# Reading substitutions in a minibinder against a DUF6292 family protein

The binder covered a face of β-strands and neighbouring loops on its target, a DUF6292 family protein from Nonomuraea. Hydrophobic side chains lay across this face, bordered by aspartates and an acidic, glycine-rich loop. Every structure and outcome here was computed, and none was measured in an assay.

Target sequence: MAELSFHRAHEPYLKAVADAFNAAGLTVGDWFADANDPRDGCITLAEREADGDQRHVAWHEEQGWFYGTSAEDDGGGIRSIWWICDDLLPSPAEVVAAVQLCIAGDHSQATLNHGYYRDAEDDDGFEERLLAYAGSSDE

Starting binder, 73 residues: MSEKLKKAYERMLEDIRESKPVFTEEEAVELARRFFRDFFSNEDEELYDEQAGAVYILARALFLKEYRRRRRQ

Computed backbone of the complex, before any changes:
Amino acid sequence: MAELSFHRAHEPYLKAVADAFNAAGLTVGDWFADANDPRDGCITLAEREADGDQRHVAWHEEQGWFYGTSAEDDGGGIRSIWWICDDLLPSPAEVVAAVQLCIAGDHSQATLNHGYYRDAEDDDGFEERLLAYAGSSDE
Amino acid sequence: MSEKLKKAYERMLEDIRESKPVFTEEEAVELARRFFRDFFSNEDEELYDEQAGAVYILARALFLKEYRRRRRQ
């Protein structure tokens, strides 16, 4: 019971971020919040890179947000990965702003590897921050 | 291929195998190879090792997209 609630707890947060993309004019084509351990998710944007590559914005509860690209056709898969934001739970607006920089070709505030992260089982207030989005999703 | 990336690849392959009967064994191997194709080179093995977790998440996004496409047919 508690594990089922736990495994869905990140879904409202990812939805809030997906909604923020749509509100900013970056059309969300698909998204998911997966009940993995550790929990993760991905938002795929409908607009493409100039070369036709797909745009992904993904989250991992221990490692944070990243911007990624992938090839559309049979000849390839995952291409580029850039870690964004210095917080595991930045506001939806902060995620959108960081992705807009990446889309514009400005990776000056992104990194190729992740920085310091938390253990998913740490008692550090992370879960309370995450669950706050579940309370706001009714609006 | 780096050790963490090998583990990510094997994890992805196993995830696809668990979709049975949606994808056959041959299809699972082909999908996993496609998703990870650009990471088989030794061009920047150290960077790829650090990116293994992200590569897995993106591969999973690609897999779920293929899975949904197959289920709708």

The binder's fourth helix laid A54, I57 and L58 against target F66 and its neighbours, while its second helix met the target loop around I78. Each new design was made from the best design so far and compared with it.

## 1. Q51→N + R60→K

Against the starting binder, Q51→N + R60→K was predicted to be better. The shorter amide at binder position 51 gave up a hydrogen bond to the backbone of target I81, kept one to the L112 backbone and gained one to W83. Binder K60 retained the arginine's salt bridge to target D34, added another to D40 and rested against F32. Either substitution could have supplied the gain, and both were carried forward.

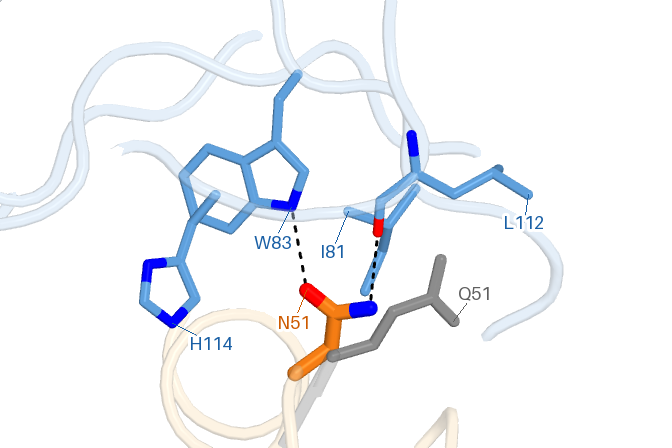
Q51→N beside target I81, W83, L112 and H114, with the old side chain gray, the new one orange and target residues blue. In every panel, a dashed line is a polar contact in that particular model; some don't hold up in repeat predictions, and the text doesn't count them.

## 2. R34→T + I57→N

With R34→T + I57→N, the binder was expected to bind far less tightly, and it could not be placed reliably on the target. Binder R34 had hydrogen-bonded to the backbone of target D74, while binder I57 had packed against target D40, H60 and F66. Threonine has less reach than arginine, and asparagine is a polar replacement beside an aromatic ring, so either could have been responsible.

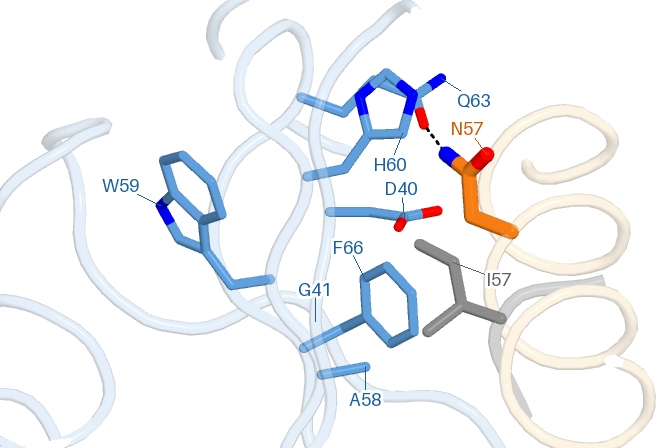
I57→N near target D40, H60 and F66.

## 3. E50→N + N51→V

E50→N + N51→V in the binder was expected to lower affinity sharply, leaving no dependable model of the complex. Binder E50 had only grazed target N113 and H114, whereas binder N51 had hydrogen-bonded to target W83 and L112. Valine's side chain cannot make such bonds, which makes it the likelier cause, though it was not tested alone.

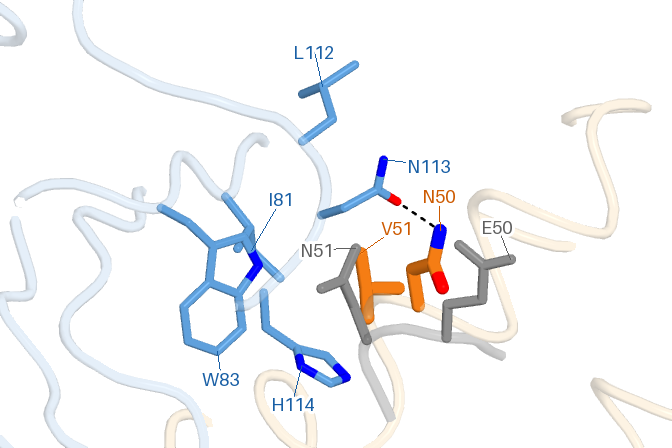
N51→V and E50→N near target W83, L112 and N113.

## 4. R37→I + E50→M

With R37→I + E50→M, the prediction was for less avid binding. Binder R37 had formed a salt bridge with target D73, and isoleucine found no lasting contact in its place. Binder M50 settled against target N113, but that packing may have been too little to repay the loss of a charge pair at the acidic loop.

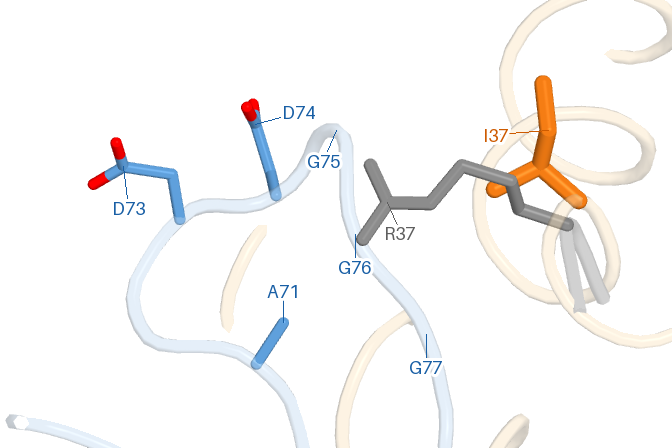
R37→I beside target D73, D74 and G76.

## 5. Y48→R

Y48→R was predicted to be about equivalent to the best design so far and was not kept. The binder's tyrosine had only brushed target R79, and the arginine engaged nothing consistently. Small gains elsewhere, including a salt bridge from binder D38 to target R79, brought no net benefit.

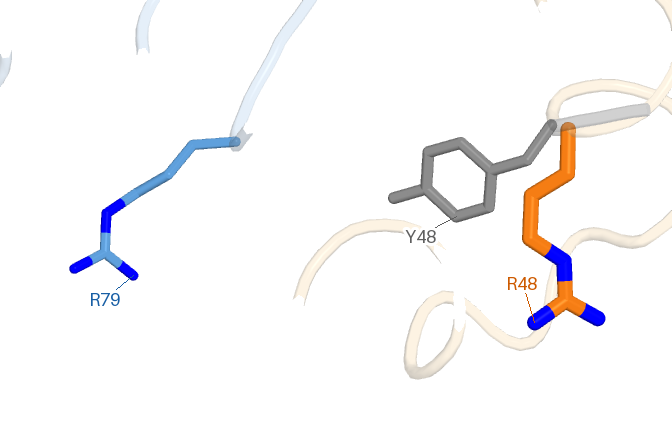
Y48→R beside target R79.

## 6. E50→M + L62→W

With E50→M + L62→W, the binder was expected to bind less tightly. Binder L62 had rested on target S70, but the larger tryptophan lay against G75 and G76 instead. Binder M50 gained contacts with target Q63, N113 and H114. Meanwhile, binder F35 lost its backbone hydrogen bond to target I78, and binder N51 and K60 each lost a polar link. The new contacts apparently displaced more useful ones.

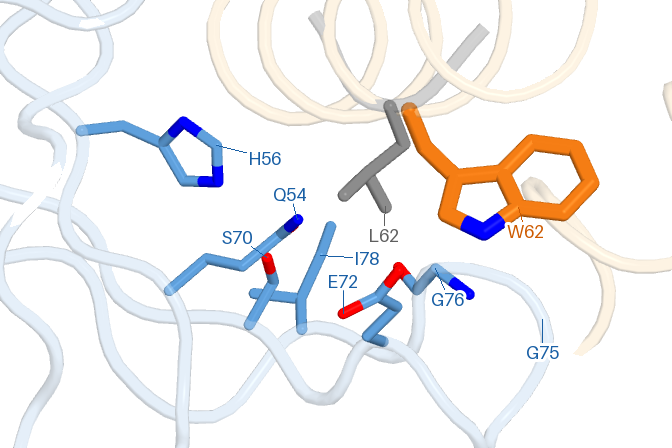
L62→W near target S70, G75 and G76.

## 7. A54→W + L64→M

A54→W + L64→M in the binder was expected to reduce affinity greatly, and no trustworthy arrangement emerged. Binder A54 had fitted its methyl group among target F66, I81 and W83, where an indole ring probably lacked room. Exchanging binder L64, which had lain on target F32, for methionine was chemically milder, but its share remained unknown.

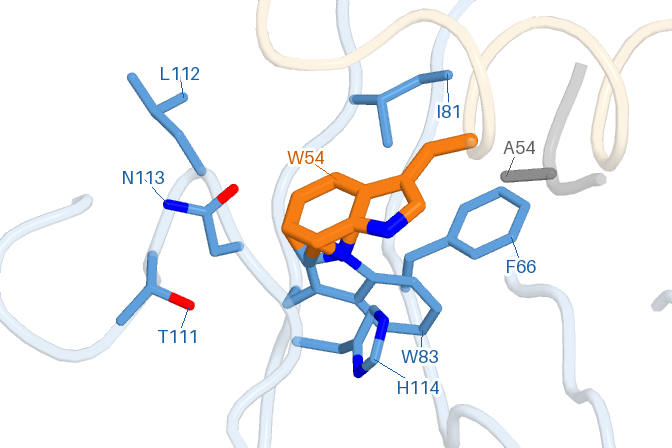
A54→W among target F66, I81 and W83.

## 8. A54→K + K60→Y

With A54→K + K60→Y, binding was modelled as far weaker, again without a reliable placement. Lysine at binder position 54 would bring a long, charged chain into a hydrophobic cluster. Tyrosine at binder position 60 could not preserve the salt bridges to target D34 and D40. Both plausibly hurt.

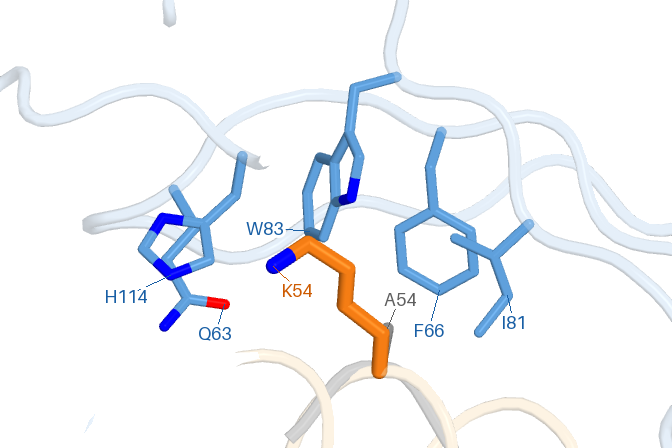
A54→K near target F66, I81 and W83, with the variant laid onto the earlier design's pose.

## 9. A59→L

Compared with the best design so far, A59→L was predicted to be far worse. Binder A59 had scarcely reached target I78, and leucine packed against it. However, binder F35 lost its backbone hydrogen bond to that residue, and binder F39 lost its packing there. The added bulk seems to have disturbed how the second helix met the target loop.

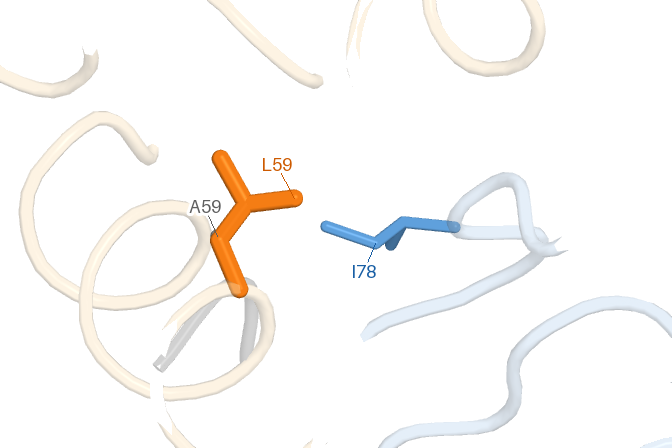
A59→L beside target I78.

## 10. F35→Y + Y48→R

With F35→Y + Y48→R, the binder was expected to bind much less tightly. It shifted on the target, and neither new residue held a stable contact. The backbone hydrogen bond from binder position 35 to target I78 disappeared, as did binder R34's contacts with target D74 and G75. Since Y48→R alone had been neutral, F35→Y was the probable cause, perhaps because its added hydroxyl did not fit.

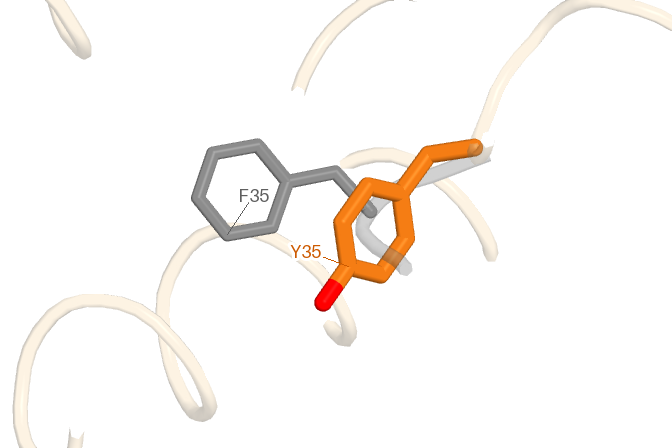
F35→Y with the old binder laid onto the new pose and no target residue close enough to be drawn.

## 11. E50→R + A54→P

E50→R + A54→P in the binder was expected to lower affinity. Proline kept alanine's contacts with target F66, I81 and W83, while binder R50 found no steady partner. Nearby, binder N51 lost its hydrogen bond to the target L112 backbone. Proline's rigid ring may have altered the start of the fourth helix, though the arginine could also have contributed.

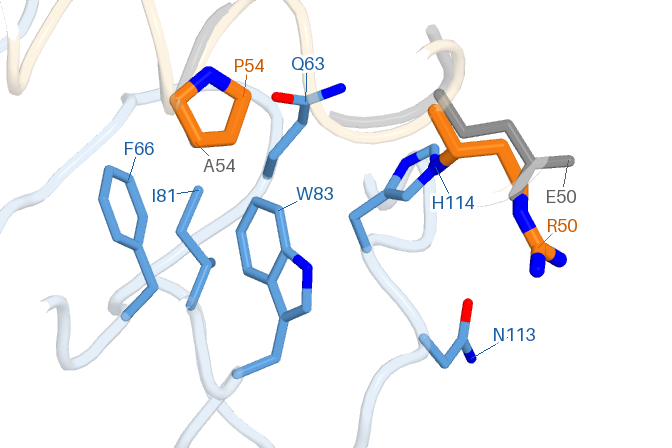
A54→P and E50→R near target F66, I81, W83 and N113.

## 12. D38→N + N51→R

With D38→N + N51→R, the binder was predicted to bind about as avidly as before, so neither substitution was kept. Binder D38 had been only loosely near target I78 and R79, whereas N38 hydrogen-bonded to the I78 backbone. Binder R51 preserved the bond to the target L112 backbone but lost asparagine's contacts with I81 and W83. A gain and a loss may have cancelled.

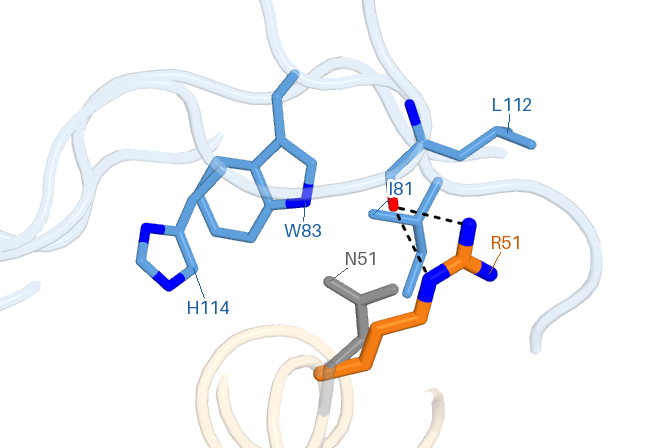
N51→R near target I81, W83 and L112.

## 13. V55→G + L58→R

Set against the best design so far, V55→G + L58→R was predicted to be far worse, with no credible binding arrangement. Binder L58 had nestled among target H56, F66, I78 and I81, a largely hydrophobic setting in which a charge would probably be costly. Binder V55 had made little contact, but glycine could have loosened the helix.

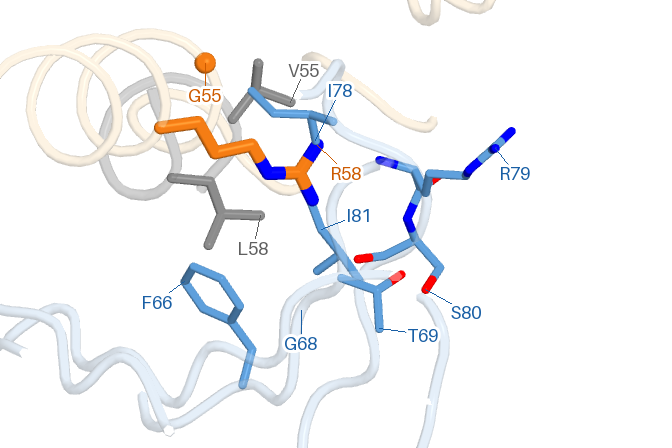
L58→R and V55→G near target F66, I78 and I81, with the variant laid onto the earlier design's pose.

## 14. A61→L

With A61→L, the binder was expected to bind far less tightly. Binder A61 had sat on target C42, and leucine also reached F32 and G41. Yet binder K60 came off target F32, and binder R11 lost its hydrogen bond to target N36. The larger side chain probably propped the helix away from a close fit.

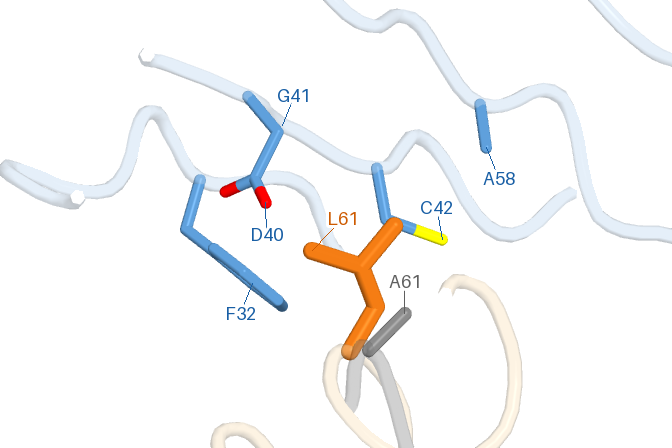
A61→L near target F32, G41 and C42, with the old binder laid onto the new pose.

## 15. F39→V + G53→D

F39→V + G53→D in the binder was expected to raise affinity. Binder V39 still packed against target I78, as phenylalanine had. Where glycine had offered no regular contact, binder D53 lay against target H60 and Q63 and hydrogen-bonded to Q63. Binder D38 and Y48 also gained polar links to target R79. The aspartate offered the more direct explanation, but the two substitutions were never separated. Both were carried forward.

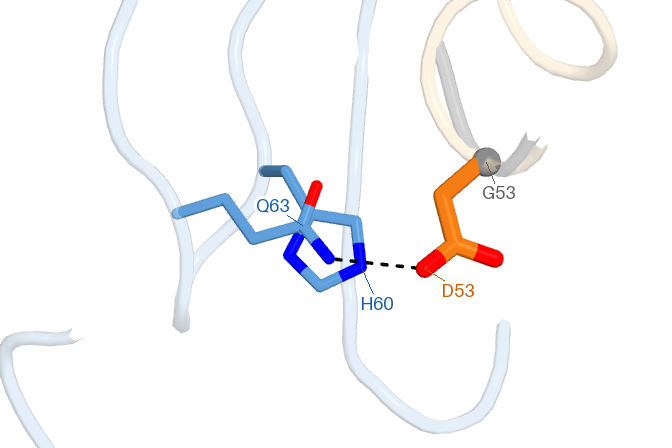
G53→D beside target H60 and Q63.

## 16. A61→L

With A61→L in this updated binder, the prediction was for much less avid binding. Leucine again spread from target C42 onto F32 and G41. This time binder I57 lost contact with target D40, and binder L58 with target I81. The same result in two backgrounds suggested that this site had little spare room.

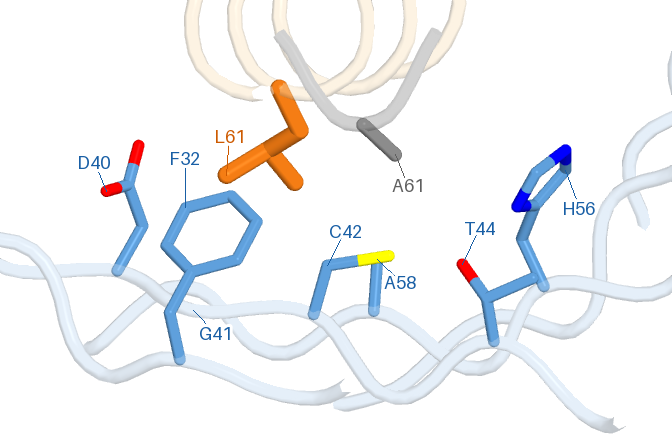
A61→L near target F32, D40, G41 and C42.

## 17. D38→N

D38→N was predicted to improve on the best design so far and was kept. Binder position 38 exchanged its salt bridge with target R79 for hydrogen bonds to the backbone of G76 and I78. Binder R37 also bonded to the backbone of target D74 and G76, although binder R34 lost its bond to D74. Unlike aspartate, asparagine can donate side-chain hydrogen bonds, which probably suited a loop rich in accessible backbone.

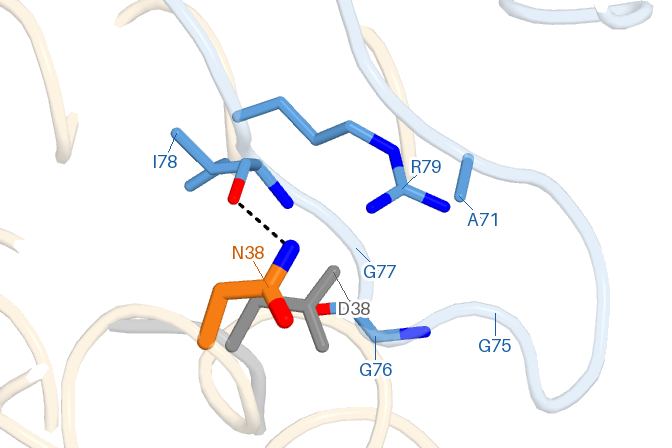
D38→N beside target G76, I78 and R79.

## What the target wants from a binder

The best design overall carried D38→N + F39→V + Q51→N + G53→D + R60→K. It was predicted to bind far better than the starting binder, with a confidently modelled interface.

Final binder: MSEKLKKAYERMLEDIRESKPVFTEEEAVELARRFFRNVFSNEDEELYDENADAVYILAKALFLKEYRRRRRQ

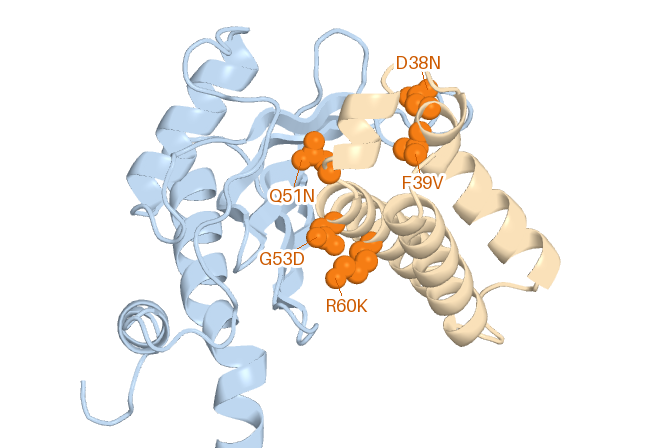
The whole final complex, with the target pale blue, the binder pale orange and side chains that differ from the start as orange spheres.

The predictions favor a close-fitting hydrophobic centre, with binder A54, I57 and L58 covering target F66 and its neighbours, and binder A61 resting on target C42. Binder positions 59 and 61 did best as alanine, since leucine at either added contacts yet sharply weakened predicted binding. Bulk or charge at 54 and polar residues at 57 or 58 also look best avoided, although that evidence came from paired substitutions.

Around this centre, the predictions favor well-matched polar groups: binder N51 for target W83 and the L112 backbone, binder D53 for target Q63, and binder K60 for target D34 and D40. Along the target's glycine-rich loop, they favor binder F35 without an added hydroxyl, a hydrophobic residue at 39 against target I78, and hydrogen-bond donors such as binder R37 and N38. Extra bulk that disturbs these backbone bonds is best avoided.